# Nanobody mutants against a chitin-binding type-2 domain-containing protein

The target is a chitin-binding type-2 domain-containing protein from Neoptera.

Target sequence: MTSTRWTILTFGIFAILYFKWTVSQDAVDYPTYNTVPKGLSFTCASRPPGYYADPQAQCQVWHWCLPTGAMYSFLCPNGTVFNQQFRVCDWWFNVDCPASPDYYKVNDDLYKDQKGNYI

Starting nanobody, numbered sequentially along the chain: QLQLVESGGGLVQAGGSLRLSCTASGSTWNWGWFRQGPGKEREFVAFITGSSGAMYYADSVKGRFTISRDNAKNTLYLQMNSLKSEDTAVYYCAAKESTWSRDLVWGKGTRVTVSS

Predicted starting complex, target first:
Amino acid sequence: MTSTRWTILTFGIFAILYFKWTVSQDAVDYPTYNTVPKGLSFTCASRPPGYYADPQAQCQVWHWCLPTGAMYSFLCPNGTVFNQQFRVCDWWFNVDCPASPDYYKVNDDLYKDQKGNYI
Amino acid sequence: QLQLVESGGGLVQAGGSLRLSCTASGSTWNWGWFRQGPGKEREFVAFITGSSGAMYYADSVKGRFTISRDNAKNTLYLQMNSLKSEDTAVYYCAAKESTWSRDLVWGKGTRVTVSS
Repeated sequence: MTSTRWTILTFGIFAILYFKWTVSQDAVDYPTYNTVPKGLSFTCASRPPGYYADPQAQCQVWHWCLPTGAMYSFLCPNGTVFNQQFRVCDWWFNVDCPASPDYYKVNDDLYKDQKGNYI
Repeated sequence: QLQLVESGGGLVQAGGSLRLSCTASGSTWNWGWFRQGPGKEREFVAFITGSSGAMYYADSVKGRFTISRDNAKNTLYLQMNSLKSEDTAVYYCAAKESTWSRDLVWGKGTRVTVSS
């Protein structure tokens, strides 16, 4: 009943040391998944290959869509979320997670030639 | 350079209310409030996202504090109700200037003291 919350707090302590003069991790409500959650609706179908934040998982999950169509999913460390614009895990105050799909277009040319064909 | 100026701090009794304001000299995107209590580290209070307008609150202030922004006045507000002595802090306004900015801009802070 209580074990999973303690693990999350421990990780957040190290993030506090990085931002000691700006943010207290204990007072911040941020995503704390231990694994990629099941039931996410994101799919690479009909999307260019690239890196995609998942707003359903509060952008802590991001997906790598390969040109082959294969998908791999990753977690950002607790206290960080995927910044779609820069395609990095970033402090969650730097990200507008619900707006992440508006920046998916940063992937449009990542794996394509100028004619739109996959490399 | 974006500048942020906070106002509205002061002395208030526990159970009381205050409204903080933060006026920006230029464009803001993600925009929010942090605070630093005596002998404590600076902590997140609330922020509103620049594009979607999503609002986030620290657990310690949920249900008591309300963040809002007035784009016409280029001003961010923090309505603080049901104040507790634990809310005593210097309150700082912080913002990203744009979606592509990496740096936060910080105000100089406004002091809030909640007396028993």

Every structure and outcome here comes from computational prediction, not measurement.

## Mutant 1: W29Y and N30M

Binder Trp29 rests against target Asp96, and binder Asn30 hydrogen-bonds to the backbone of target Phe93 and Val95. Predicted binding after W29Y and N30M is far worse than that of the starting design. No reliable pose emerges. Methionine cannot reproduce the amide's hydrogen bonds, though the smaller ring at 29 may also matter.

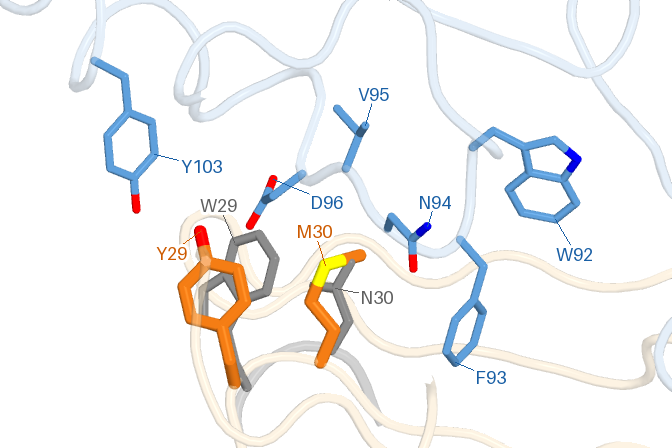
N30M and W29Y overlaid on the earlier pose near target Phe93, Val95 and Asp96, with old side chains gray, new ones orange and target residues blue. Dashes in these pictures mark polar contacts in a single prediction; the text counts only contacts that most of the models share.

## Mutant 2: G50F and L104D

Binder Gly50 grazes target Asp96, while binder Leu104 lies against target Trp91 and Phe93. With G50F and L104D, the modelled interface is likely far worse than the starting one. The binder's placement is uncertain. A carboxylate probably suits those aromatic rings poorly, and phenylalanine may crowd position 50.

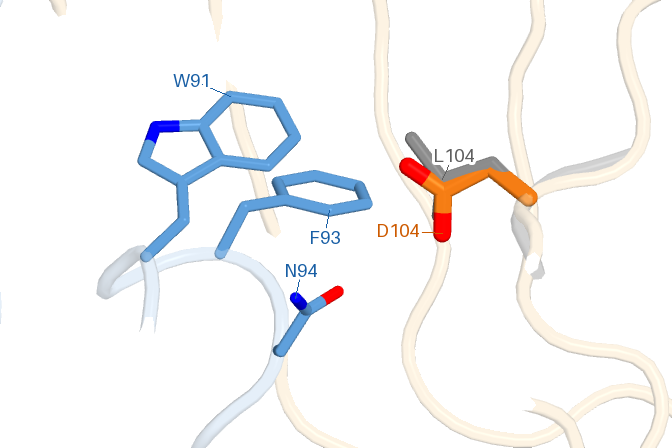
L104D overlaid on the earlier pose, beside target Trp91, Phe93 and Asn94.

## Mutant 3: T49R and S51H

The binder's Thr49 side chain and Ser51 backbone both hydrogen-bond to target Asp96. Judged against the start, T49R with S51H confers greatly diminished predicted binding. There is no dependable pose. Arginine complements aspartate in charge, but may be too long to replace a close hydroxyl contact.

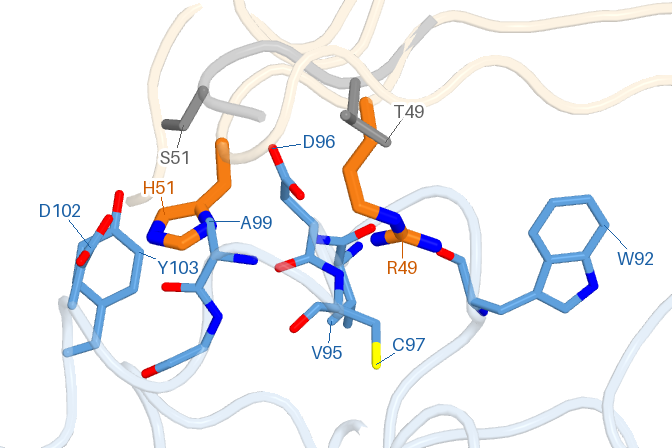
T49R and S51H overlaid on the earlier pose, around target Val95, Asp96 and Ala99.

## Mutant 4: G50L and L104V

G50L enlarges the binder glycine beside target Asp96, and L104V shortens the leucine touching target Trp91 and Phe93. All told, this mutant is predicted to bind more weakly than the start. Its contacts cannot be assigned reliably. Crowding at 50 or reduced reach at 104 could be responsible.

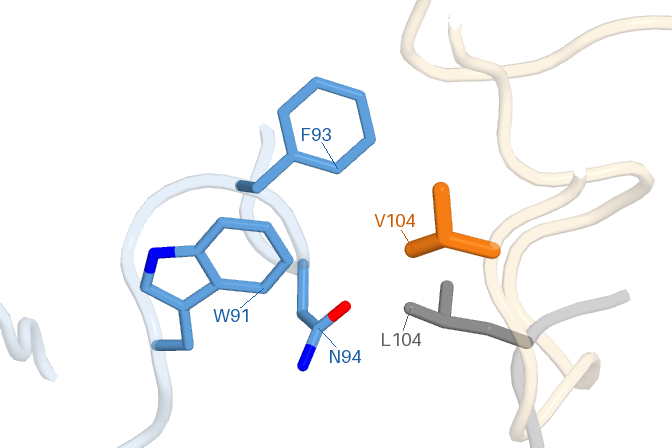
L104V beside target Trp91, Phe93 and Asn94.

## Mutant 5: W31M and T49H

Binder Trp31 only brushes target Phe93, whereas binder Thr49 hydrogen-bonds to target Asp96. W31M and T49H modify the binder, and its predicted affinity falls far below that of the start. The pose is unresolved. Histidine may fit poorly in threonine's place, but this pair alone cannot separate the two mutations.

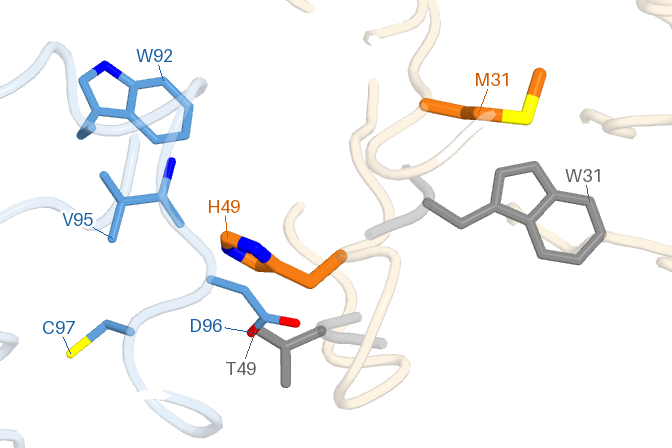
T49H and W31M with target Trp92, Val95, Asp96 and Cys97.

## Mutant 6: F47M and L104I

Binder Phe47 contacts target Trp92 and Phe93, and binder Leu104 contacts target Trp91 and Phe93. Set against the start, the mutant with F47M and L104I shows superior predicted binding. Both new residues keep the same partners, so the contacts do not explain the gain; a better hydrophobic fit is plausible. Both mutations carry forward.

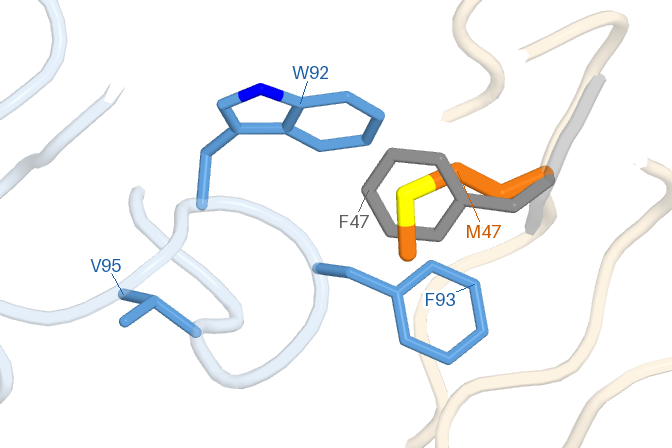
F47M beside target Trp92, Phe93 and Val95.

## Mutant 7: W31M and M47F

W31M replaces the binder tryptophan skimming target Phe93, and M47F reverts the methionine touching target Trp92 and Phe93. Predicted binding is better than that of the best design so far.

Both positions keep their partners. Elsewhere, binder Trp29 reaches target Asn94, while binder Lys96 gains contact with target Phe93 and a hydrogen bond to Asn94, suggesting a subtle resettling. The result also hints that T49H was the main problem in mutant 5. The design carried forward is the start plus W31M and L104I.

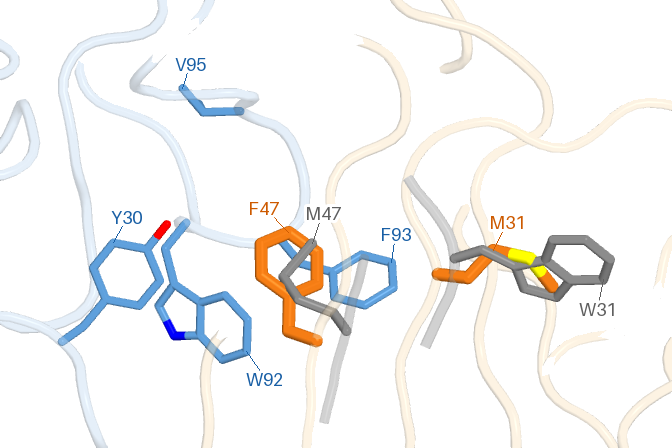
M47F and W31M with target Tyr30, Trp92, Phe93 and Val95.

## Mutant 8: G50L and S51T

Target Asp96 lightly touches binder Gly50 and accepts a backbone hydrogen bond from binder Ser51. With G50L and S51T, the modelled interface is likely far worse than that of the best design so far. Thr51 keeps the bond and adds contact with target Ala99, while Leu50 hardly engages. These contacts do not explain the loss; the loop may need glycine's conformational freedom.

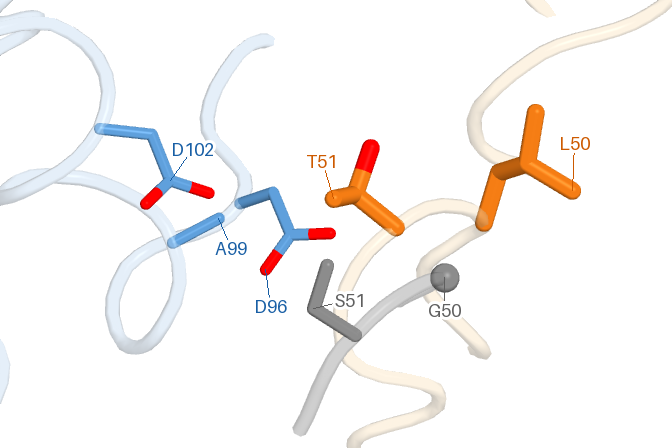
S51T and G50L near target Asp96, Ala99 and Asp102.

## Mutant 9: T49R and A95R

Binder Thr49 bonds to target Asp96, and binder Ala95 just reaches target Phe93. Judged against the best design so far, T49R with A95R confers sharply diminished predicted binding. No trustworthy pose results. Two long, charged side chains may be hard to accommodate where small ones sat.

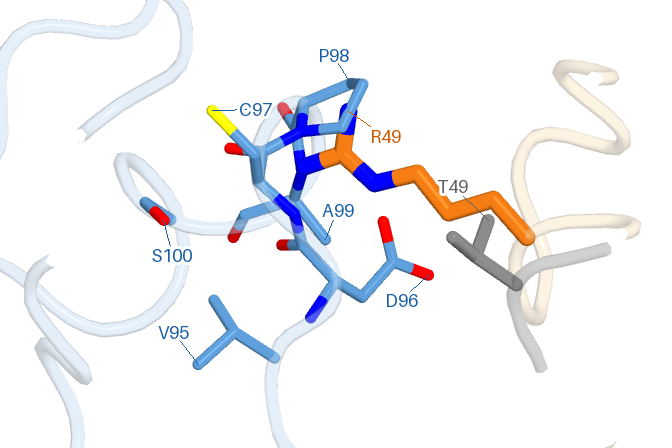
T49R overlaid on the earlier pose, along target Val95 to Ser100.

## Mutant 10: K96V and T99S

Binder Lys96 touches target Phe93 and Asn94, hydrogen-bonding to the latter, and binder Thr99 hydrogen-bonds to target Gln85. All told, the mutant with K96V and T99S is predicted to bind more strongly than the best design so far.

Binder Val96 retains only the Phe93 contact. Binder Ser99 bonds to Gln85 through its backbone, and both touches and hydrogen-bonds to target Tyr103. Binder Trp100 gains target Tyr103 and Val106, and binder Arg102 gains target Phe86. Meanwhile, binder Trp29 and Ala54 lose target Asn94 and Pro98, respectively. The smaller side chains may let the loop bearing Trp100 settle against the target's helical Tyr103 and Val106. Both mutations carry forward, and neither can be credited alone.

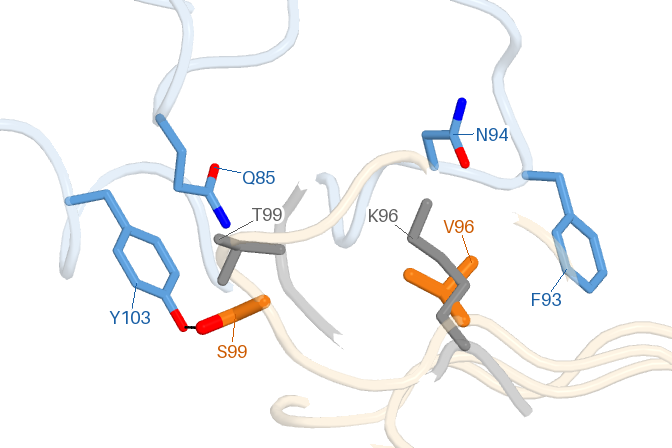
T99S and K96V with target Gln85, Phe93, Asn94 and Tyr103.

## Mutant 11: N30H and W100Y

Binder Asn30 bonds to the target backbone at Phe93 and Val95, and binder Trp100 covers target Gln85, Tyr103 and Val106. With N30H and W100Y, expected affinity falls steeply from that of the best design so far. The pose is uncertain. Histidine may misalign the hydrogen bonds, and tyrosine offers less packing surface.

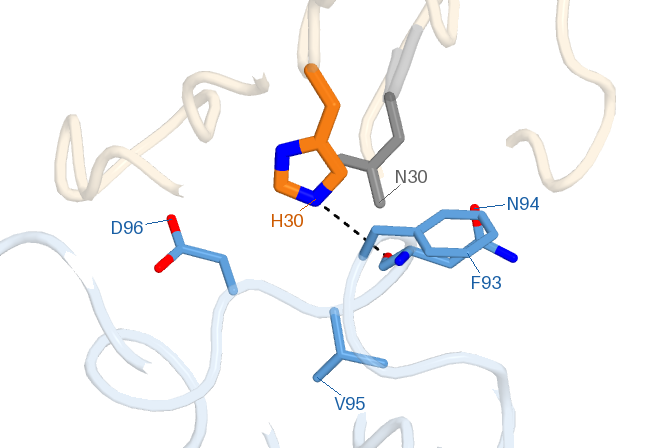
N30H beside target Phe93 to Asp96.

## Mutant 12: F47Y and T49S

Binder Phe47 sits against target Trp92 and Phe93, and binder Thr49 bonds to target Asp96. Set against the best design so far, the mutant with F47Y and T49S shows far inferior predicted binding. Those contacts survive, and Tyr47 adds a hydrogen bond to the backbone of target Val95, but the pose shifts. The extra bond may come at the expense of overall fit.

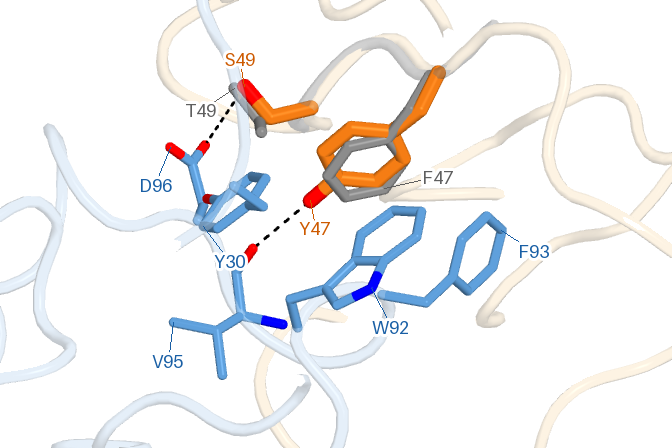
F47Y and T49S with target Trp92, Phe93, Val95 and Asp96.

## Mutant 13: N30L and T49Q

Binder Asn30 hydrogen-bonds to the target backbone, and binder Thr49 to target Asp96. Predicted binding after N30L and T49Q is far worse than that of the best design so far. The binder finds no convincing placement. Leucine's side chain cannot hydrogen-bond, and glutamine probably holds its polar group too far out.

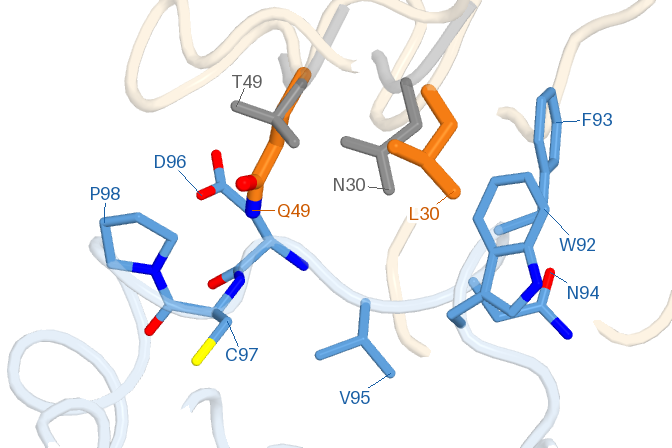
N30L and T49Q overlaid on the earlier pose, along target Trp92 to Pro98.

## Mutant 14: F47P and S101E

Binder Phe47 meets target Trp92 and Phe93, while binder Ser101 grazes target Phe86. With F47P and S101E, the modelled interface is likely far worse than that of the best design so far. The new contacts are uncertain. Proline removes the aromatic ring and may distort the backbone, while glutamate brings charge near a nonpolar side chain.

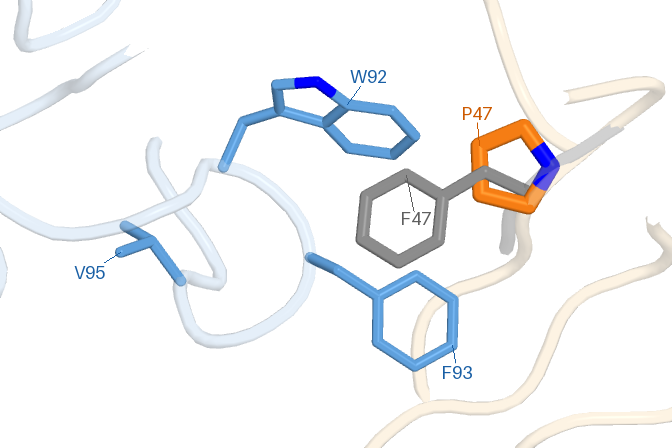
F47P overlaid on the earlier pose, beside target Trp92, Phe93 and Val95.

## Mutant 15: A94V and R102I

Binder Ala94 touches target Phe93, and binder Arg102 lies against target Phe86 while forming a salt bridge with target Asp90. Judged against the best design so far, A94V with R102I confers diminished predicted binding. Both packing contacts persist, but the salt bridge disappears. That is a plausible cause, although valine's bulk may contribute.

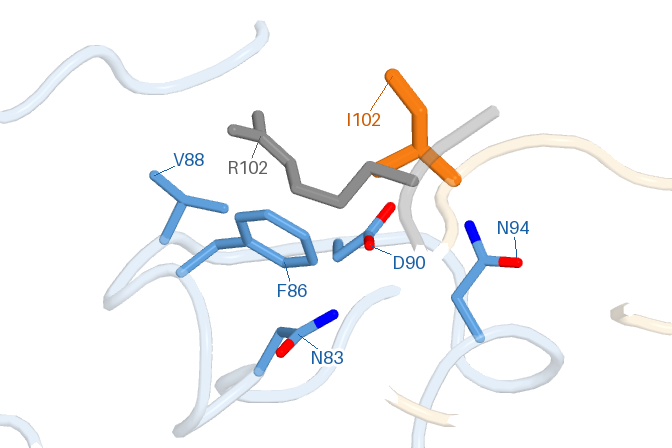
R102I near target Phe86, Val88 and Asp90.

## Mutant 16: M31F and Y56T

Binder Met31 brushes target Phe93, and binder Tyr56 leans on target Val28 and Tyr30. All told, the mutant with M31F and Y56T is predicted to bind far more weakly than the best design so far. Phe31 remains peripheral, Thr56 makes no consistent contact, and binder Trp29 loses target Val95. Threonine is probably too short to replace the ring.

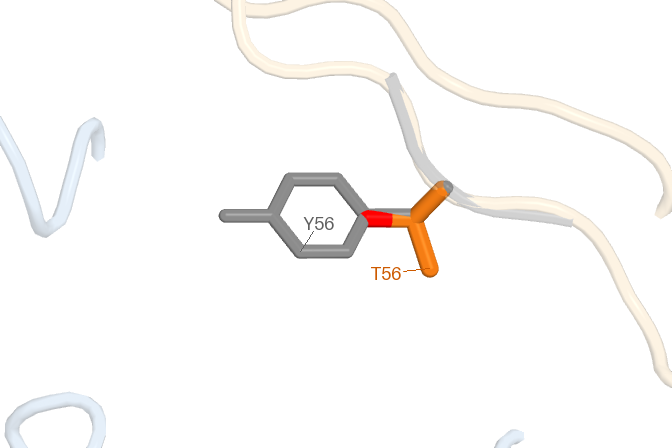
Y56T, with the old binder overlaid on the new pose and no target residue close enough to draw.

## The final design

The best design overall is mutant 10, which carries W31M, K96V, T99S and L104I. Its predicted binding is far better than that of the start, and its interface is modelled with confidence.

Final sequence: QLQLVESGGGLVQAGGSLRLSCTASGSTWNMGWFRQGPGKEREFVAFITGSSGAMYYADSVKGRFTISRDNAKNTLYLQMNSLKSEDTAVYYCAAVESSWSRDIVWGKGTRVTVSS

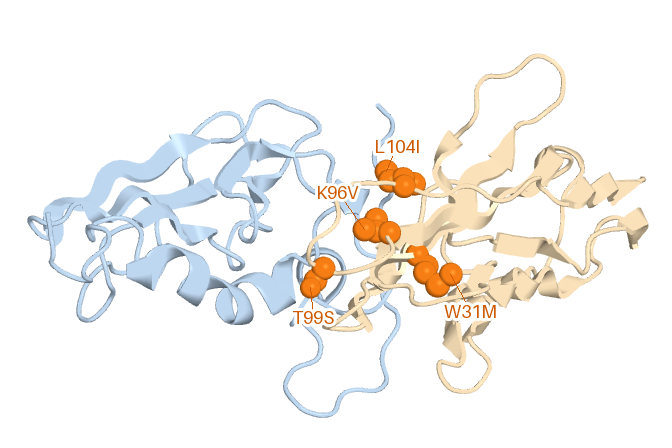
The final complex, with the target pale blue, the binder pale orange and side chains that differ from the start as orange spheres.

## What this target wants from a binder

The predictions favor hydrophobic cover for target Trp91, Trp92 and Phe93, supplied by binder Phe34, Phe44, Phe47, Ala94, Val96 and Ile104. Beside it, they favor compact polar residues: binder Asn30 for the target backbone, and binder Thr49, Ser51 and Ser52 around target Asp96, with glycine at 50.

Further out, they favor the binder's small Ser99 and broad Trp100 against target Gln85 and Tyr103, and an aromatic residue at 56 against target Val28 and Tyr30. Binder Lys62 and Arg102 supply positive partners for target Asp29 and Asp90.

Because mutations come in pairs, the warnings are tentative. The predictions disfavor replacing binder Asn30 or Thr49, adding bulk at 50, placing tyrosine or proline at 47, shortening 56, removing the charge at 102 or introducing one at 104.